# Fitting a nanobody to an anti-sigma factor antagonist

The surface this nanobody covers is mostly helical. Leucine, isoleucine and valine side chains form a greasy patch, with a cluster of acidic residues on one side and arginines on the other. It belongs to an anti-sigma factor antagonist from Streptomycetaceae.

Target sequence: MIVRLDGAVDLEDRHPLQQALARVVQSRPPRLIVDLTGLAFCHSVCLNALLTARRRARAVGVEMVLAAPPPQTRRVLEITGADEVFTICSDVRSALADTCPPHSP

Starting nanobody: QVQLVESGGGLVQAGGSLRLSCAASGYISSTTMMGWYRQAPGKERELVAGIRLRNGRLYYADSVKGRFTISRDNAKNTVYLQMNSLKPEDTAVYYCAAVRVYDELEIYWGQGTQVTVSS

A model of the two together, with the target as the first chain:
């Protein structure tokens, strides 16, 4: 089962983002798609919330995919090297169809 | 943990060059990127240049592109920043950084080295 998260979470308060992701992971969908379309700005607090969700998802066998990062968010993923640990799709359609390129490097 | 030691800072006239070195020691597993940040008085710390350790991809701030070159000696776990055509606005404390991504994002900082560019 694939679950889409709303990307309109308040970026200045990480608590709602962390709780929303933890709740979805606890339901143990086979696949979690995190839609980043609305995440125009990503900072270390936001990135750590995503990493925490990834750690929790891995612990229970949930496949986690990030989809459609806007340009600033994509740059942050690249310059931190976080793209080495996430599966990232350029658009939500590719994530839904499971046709994203594999995690790089 | 990772420990970072910078060297090579100093005073130089505008148009001059400096080469910064950063030696990394300790446990470097899961380090994705090493690079240089700088902080001028009253300003926020900003990325200057970075190198991805797995694939060697390079990143530069627009303000230094074409003037600064980052490189790495894999055998020594050392990252270098060649700074050419220096300008007074390059004056800052330069910090070596190692970015580690595993279960969380961690950035390890060196103690910093002063670069002063006089006109």
């Amino acid at each position: 089962m694939i679950v889409r998260l709303d990307g309109a979470v308040d970026l200045e308060d990480r608590h709602p983002l962390q709780q929303a992701l933890a709740r979805v992971v606890q339901s143990r969908p086979p696949r979690l798609i995190v839609d980043l379309t609305g995440l125009a700005f990503c900072h270390s607090v936001c990135l750590n919330a995503l990493l925490t969700a990834r750690r929790r998802a891995r612990a229970v066998g949930v496949e986690m995919v990030l989809a459609a990062p806007p340009p600033q968010t994509r740059r942050v993923l690249e310059i931190t090297g976080a793209d080495e640990v996430f599966t990232i799709c350029s658009d939500v359609r590719s994530a839904l169809a499971d046709t994203c390129p594999p995690h790089s490097p | 943990q990772v420990q970072l030691v910078e060297s090579g800072g100093g005073l130089v006239q505008a148009g001059g060059s400096l080469r910064l070195s950063c030696a990394a020691s300790g446990y470097i597993s899961s380090t994705t990127m090493m690079g240089w940040y700088r902080q001028a008085p009253g300003k926020e710390r900003e990325l200057v240049a970075g190198i991805r350790l797995r694939n060697g991809r390079l990143y530069y701030a627009d303000s230094v592109k074409g003037r600064f070159t980052i490189s790495r000696d894999n055998a020594k776990n050392t990252v270098y920043l060649q700074m050419n055509s220096l300008k007074p606005e390059d004056t800052a404390v330069y910090y070596c950084a190692a970015v580690r991504v595993y279960d969380e994002l961690e950035i390890y900082w060196g103690q910093g080295t002063q670069v002063t560019v006089s006109s």

Every structure and outcome here reflects how a prediction model sees the interface, and none comes from a lab measurement. Residues are numbered sequentially along each chain, without an antibody numbering scheme. Each mutant is built from, and compared with, the best design so far, called the reference.

## Beside the binding surface

The first mutant changes the binder's Met34 to Leu in CDR1 and Leu58 to Thr in CDR2. Neither original residue has a steady contact with the target. The pair is predicted to be tolerated, with no real gain or loss. The new side chains also stay clear of the target, which probably explains the indifference, and the starting design remains the reference.

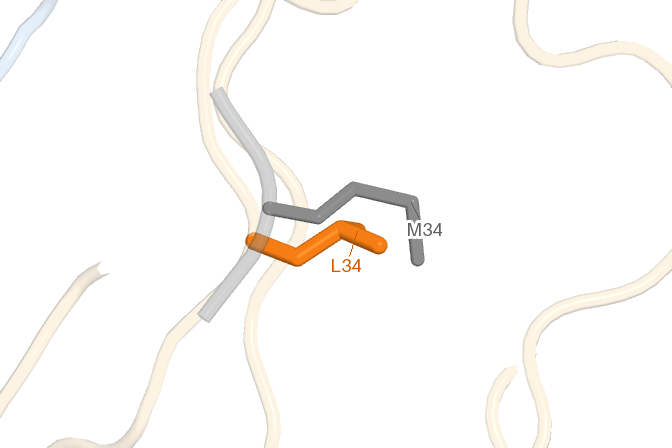
Met34 to Leu, with the old side chain gray and the new one orange; target residues, blue in these close-ups, are too distant to appear here. In every panel, a dashed line is a polar contact in that particular model; only those that persist from model to model count as bonds in the text.

## CDR3 and the greasy patch

The binder's Tyr102 uses its backbone to hydrogen-bond with target Arg54. Changing Tyr102 to Gly makes predicted binding weaker. The glycine has no steady contact, and the nanobody shifts, with its framework picking up target Ser44 and Val45 while losing Ile79. Glycine's flexibility may loosen the loop that presented the bond.

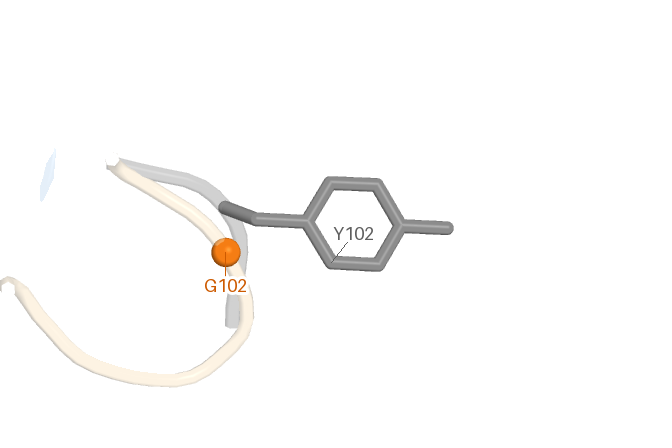
Tyr102 to Gly, with the old binder laid onto the new pose and no target residue near enough to draw.

Next door, the binder's Val101 nestles against target Leu51, Ala82 and Val85. With Val101 to Ile, the nanobody is less likely to bind, by the model. Isoleucine keeps those partners and adds Thr80, but the hydrogen bond from binder Tyr102 disappears, along with some CDR1 and CDR2 packing. The site seems snug enough that one extra carbon displaces the neighbors.

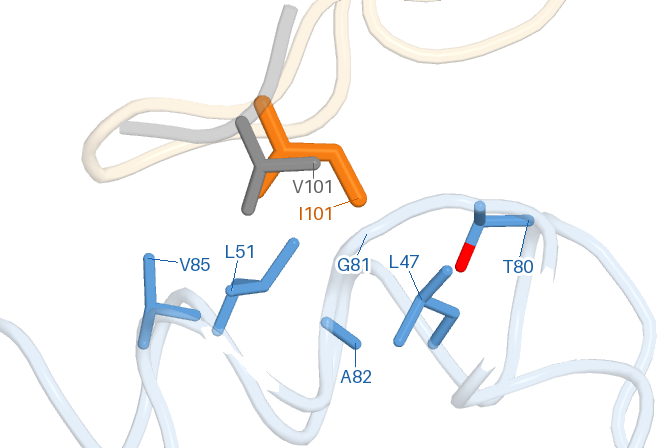
Val101 to Ile among target Leu51, Thr80, Ala82 and Val85.

## CDR2 against Glu78 and Ile79

The ring of binder Tyr59 lies on target Glu78 and Ile79. Changing Tyr59 to Trp is predicted to be severely damaging. The model can no longer place the nanobody with confidence, so there are no new contacts to read. The double ring may simply be too broad for this spot.

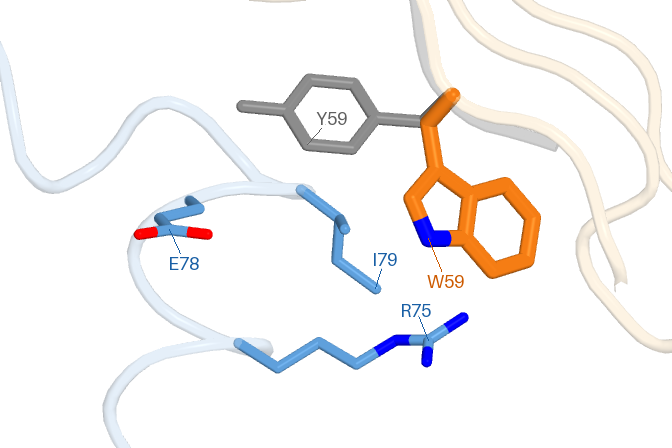
Tyr59 to Trp, laid onto the earlier pose beside target Arg75, Glu78 and Ile79.

Another mutant changes Tyr59 to Arg, at the same contact with Glu78 and Ile79. Predicted binding is far weaker, again without a reliable pose. Arginine could in principle pair with the glutamate, but a flexible, charged chain is probably a poor cover for the isoleucine.

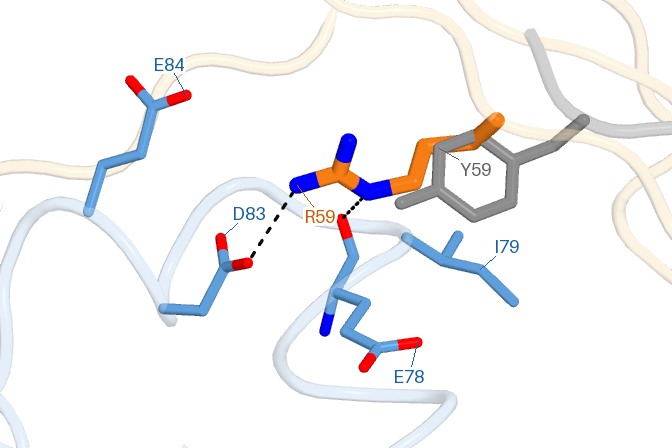
Tyr59 to Arg, with target Glu78, Ile79, Asp83 and Glu84.

## The polar edges

In CDR1, binder Thr32 hydrogen-bonds to the backbone of target Thr80 and rests on Gly81 and Glu84. Here Thr32 to Asn is combined with Tyr102 to Met, at the residue whose backbone bonds to target Arg54. The model finds this mutant less likely to bind. Both new residues only graze the target and both hydrogen bonds are gone. Either loss could matter, and the two cannot be separated.

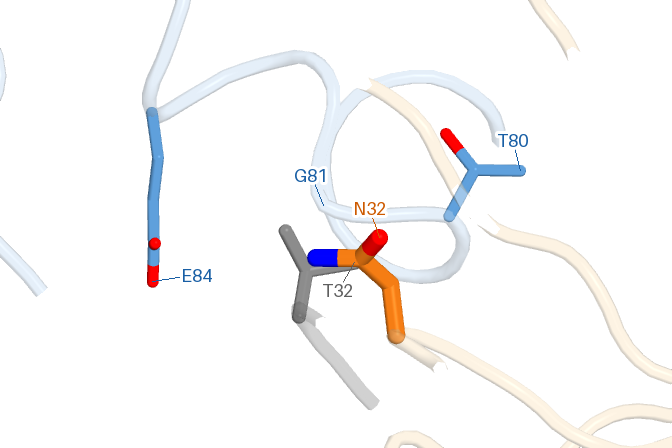
Thr32 to Asn near target Thr80, Gly81 and Glu84.

On the basic edge, binder Asp103 leans on target Arg55. Asp103 to Gln gives weaker predicted binding. Glutamine still touches Arg55, but the neighboring backbone bond from Tyr102 to target Arg54 is lost. Removing a negative charge beside these arginines plausibly weakens the loop's hold.

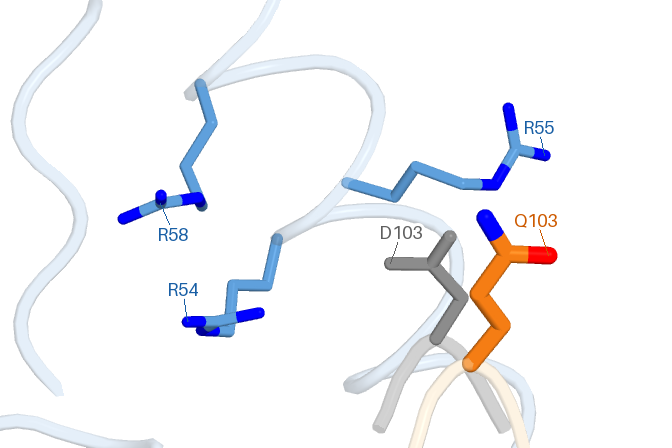
Asp103 to Gln beside target Arg54, Arg55 and Arg58.

On the acidic edge, Arg52 of the binder's CDR2 forms salt bridges with target Asp83 and Glu84, hydrogen-bonds to the Glu78 backbone and packs against Gly81. Changing Arg52 to Tyr is predicted to be highly damaging. No dependable pose emerges, likely because a neutral ring cannot satisfy two carboxylates and a backbone carbonyl at once.

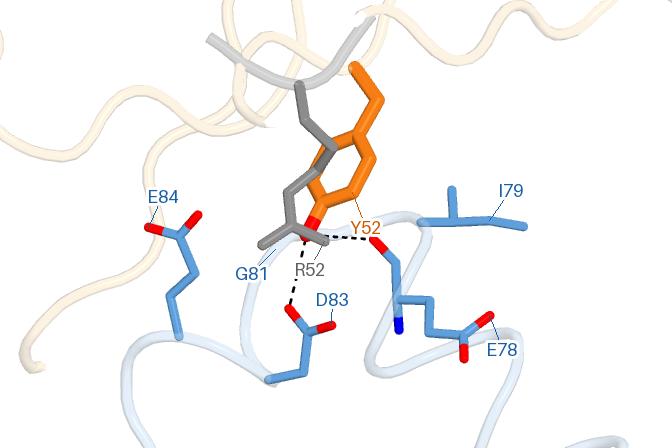
Arg52 to Tyr, with target Glu78, Gly81, Asp83 and Glu84.

## Around the target's Ile79 to Val85 stretch

Binder Met33 touches target Ile79, while Val101 sits against Leu51, Ala82 and Val85. A mutant carrying Met33 to Trp and Val101 to Leu is much less likely to bind, by the model. Its placement is uncertain. Both changes add bulk, so crowding is a reasonable guess, though neither can be blamed alone.

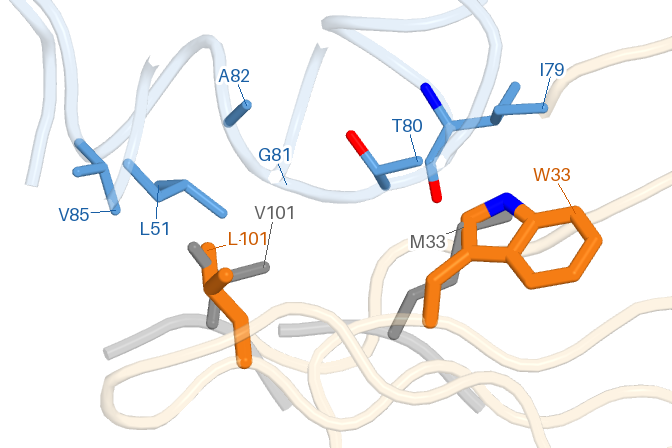
Val101 to Leu and Met33 to Trp, with target Leu51, Ile79, Thr80, Ala82 and Val85.

The next change is Thr32 to Arg, replacing the binder residue that bonds to the target's Thr80 backbone and touches Gly81 and Glu84. Predicted binding is stronger. Arginine gives up the hydrogen bond but keeps the packing and forms a salt bridge with Glu84. Another positive charge at the acidic edge apparently more than repays the loss. This mutant becomes the reference.

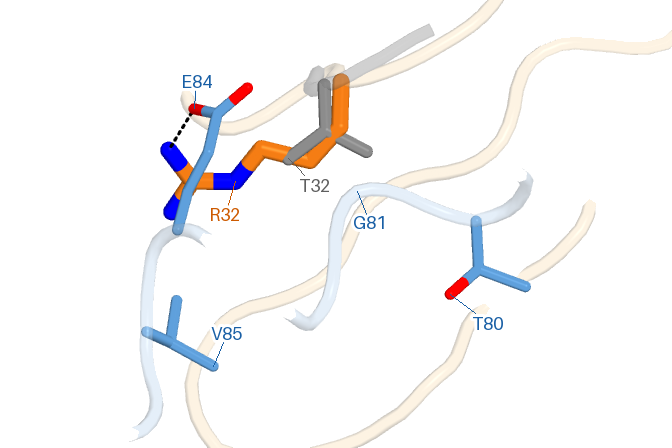
Thr32 to Arg near target Thr80, Gly81, Glu84 and Val85.

In this reference, binder Met33 only brushes target Ile79 and Thr80, and Tyr59 still lies on Glu78 and Ile79. Changing Met33 to Phe together with Tyr59 to Phe is predicted to be advantageous. Phe33 packs properly on Ile79 and Thr80, Phe59 keeps the tyrosine's partners, and binder Arg57 gains a salt bridge with target Glu78. Single rings seem to fit this surface well, although the credit belongs to the pair. Both changes join Arg32 in the new reference.

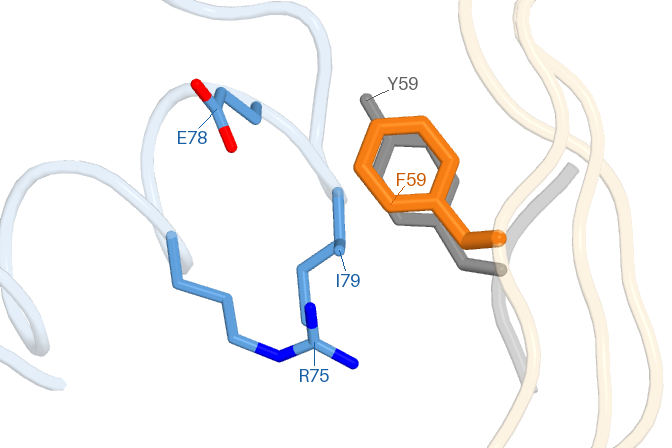
Tyr59 to Phe beside target Arg75, Glu78 and Ile79.

## Facing Asp83 and Glu84

Binder Arg32 now rests on target Gly81 and forms a salt bridge with Glu84. With Arg32 to Lys, predicted binding is weaker. Lysine makes the same contacts, so those do not explain the difference. The one visible loss is next door, where Phe33 leaves target Thr80, hinting that arginine helps seat the loop.

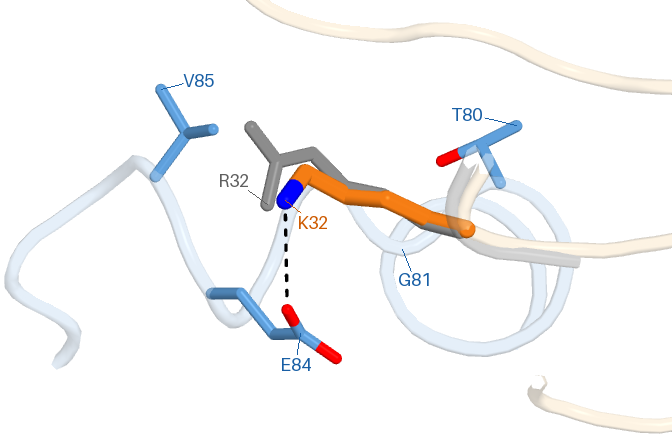
Arg32 to Lys near target Thr80, Gly81 and Glu84.

Arg52 to Tyr is also tried in this reference, where the binder's arginine still engages target Glu78, Gly81, Asp83 and Glu84. The mutant is far less likely to bind, by the model, and has no trustworthy pose. The added charge at position 32 apparently cannot stand in for this network.

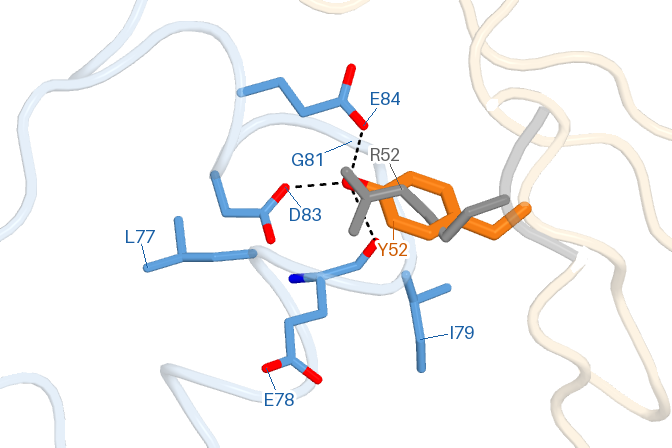
Arg52 to Tyr among target Glu78, Ile79, Gly81, Asp83 and Glu84.

## The flanks of CDR2 and CDR3

The binder's own Arg54 lies against target Glu84 and Pro105. Its Leu105 packs on target Leu47 and Thr80 and makes a backbone hydrogen bond to Asn48. Arg54 to Pro with Leu105 to Pro is predicted to be very damaging. Binder Pro54 has no steady contact, and the nanobody shifts so that its Pro105 lands on target Leu51, Arg54 and Val85. Proline restricts the backbone and lacks an amide hydrogen, so either change could distort its loop.

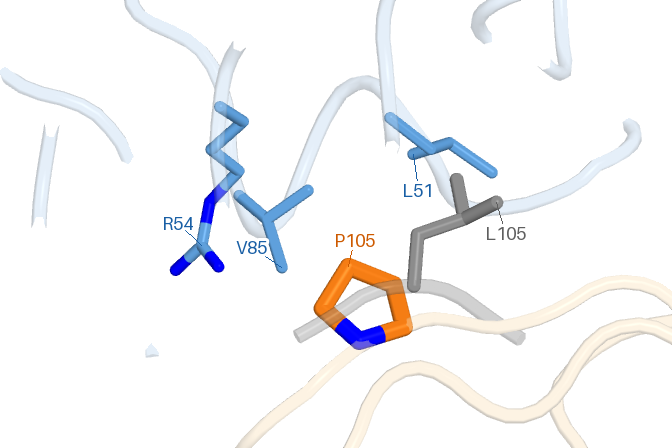
Leu105 to Pro, with the old binder laid onto the new pose near target Leu51, Arg54 and Val85.

In the current reference, binder Asp103 forms a salt bridge with target Arg54 as well as touching Arg55. Asp103 to Ile makes predicted binding much weaker. Isoleucine loses the bridge and scarcely reaches Arg55, while binder Phe33 and Val101 each lose some packing. A new salt bridge from binder Glu104 to target Arg14 does not compensate. As with glutamine, the missing charge is a likely cause, and a greasy side chain seems to suit this edge even less.

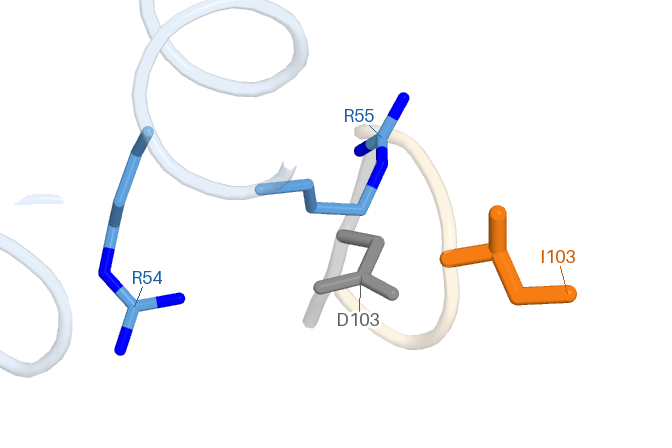
Asp103 to Ile beside target Arg54 and Arg55.

The next mutant changes Arg52 to Lys, at the binder's link to target Glu78, Gly81, Asp83 and Glu84, and Asn55 to Trp, at a residue that just skims target Pro105. By the model, it is less likely to bind. Lysine keeps both salt bridges and the hydrogen bond but leaves Gly81, Trp55 finds no steady partner, and binder Phe33 slips off Thr80. Charge may preserve the pose without reproducing arginine's fit, but the tryptophan could also be responsible.

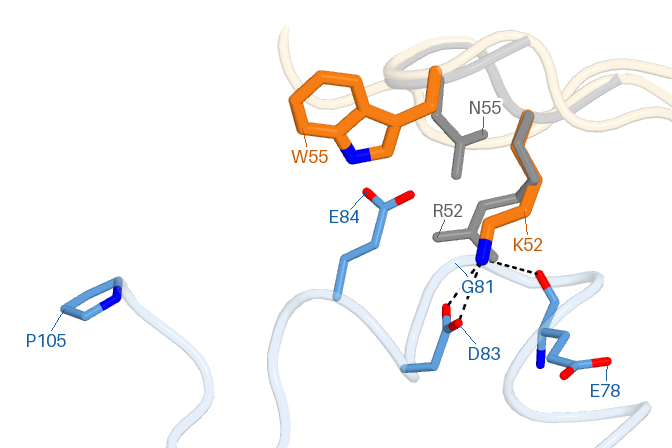
Arg52 to Lys and Asn55 to Trp, with target Glu78, Gly81, Asp83, Glu84 and Pro105.

## The site between Leu51 and Val85

Binder Val101 now touches target Leu51, Thr80, Ala82 and Val85. Val101 to Pro is paired with Arg52 to Lys, again at the contact with the acidic cluster. Predicted binding is far weaker, and the model cannot settle on a pose. Since the previous mutant kept its pose with Lys52, suspicion falls on proline bending CDR3, though it is never tested alone.

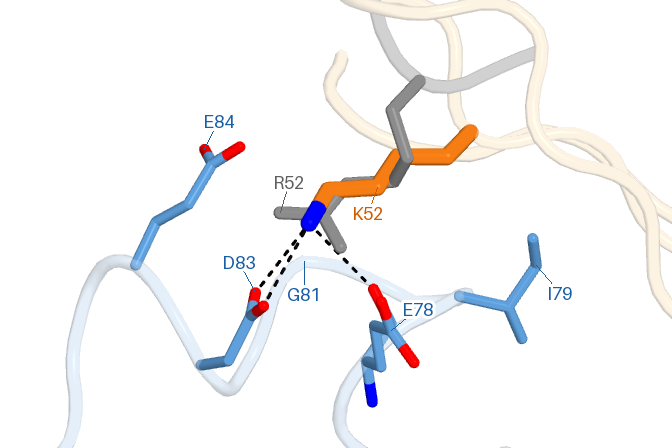
Arg52 to Lys, with target Glu78, Gly81, Asp83 and Glu84.

Another mutant combines Val101 to Asn, at that same greasy site, with Asp103 to Leu, at the binder's contact with target Arg54 and Arg55. The combination is predicted to be severely damaging and yields no convincing pose. It puts a polar group against a nonpolar surface and a nonpolar one against charges, and either mismatch might be enough.

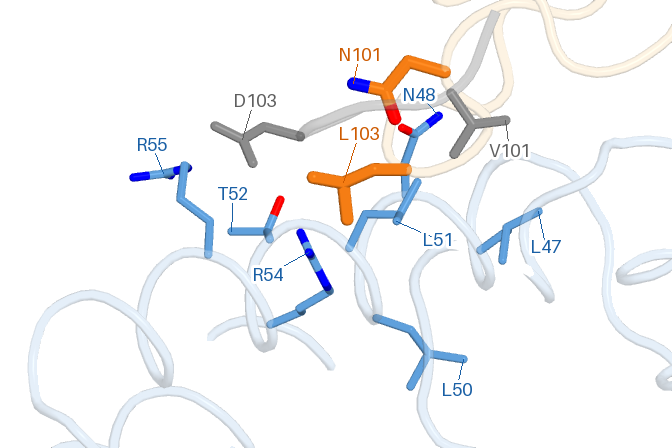
Asp103 to Leu and Val101 to Asn, laid onto the earlier pose near target Leu47, Leu51, Arg54 and Arg55.

## What this target asks of a binder

The best design carries Thr32 to Arg, Met33 to Phe and Tyr59 to Phe. Its predicted binding is much stronger than the starting nanobody's, though the model is only moderately confident in the interface.

Final nanobody: QVQLVESGGGLVQAGGSLRLSCAASGYISSTRFMGWYRQAPGKERELVAGIRLRNGRLFYADSVKGRFTISRDNAKNTVYLQMNSLKPEDTAVYYCAAVRVYDELEIYWGQGTQVTVSS

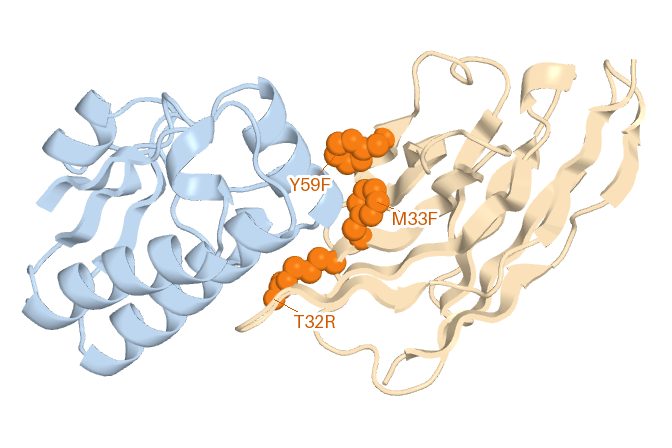
The whole final complex, with the target pale blue, the binder pale orange and the side chains that differ from the start as orange spheres.

The predictions favor a binder that matches charge at both edges and fits closely in between. On the acidic side, that means arginine at binder position 52 for target Asp83 and Glu84, another at 32 for Glu84, and support from Arg57 at target Glu78. On the basic side, it means aspartate at binder position 103, facing target Arg54 and Arg55.

In the middle, the model prefers phenylalanines at binder positions 33 and 59, tested as a pair, over target Ile79, and a compact valine at 101 against Leu51, Thr80, Ala82 and Val85. Binder Leu47, Val99 and Leu105 complete the nonpolar contact.

The predictions argue against removing the charges at 52 or 103, using lysine at 32, enlarging Val101, or placing tryptophan or arginine at 59. Glycine at 102 also fares poorly, as do both mutants that put proline into the binding loops.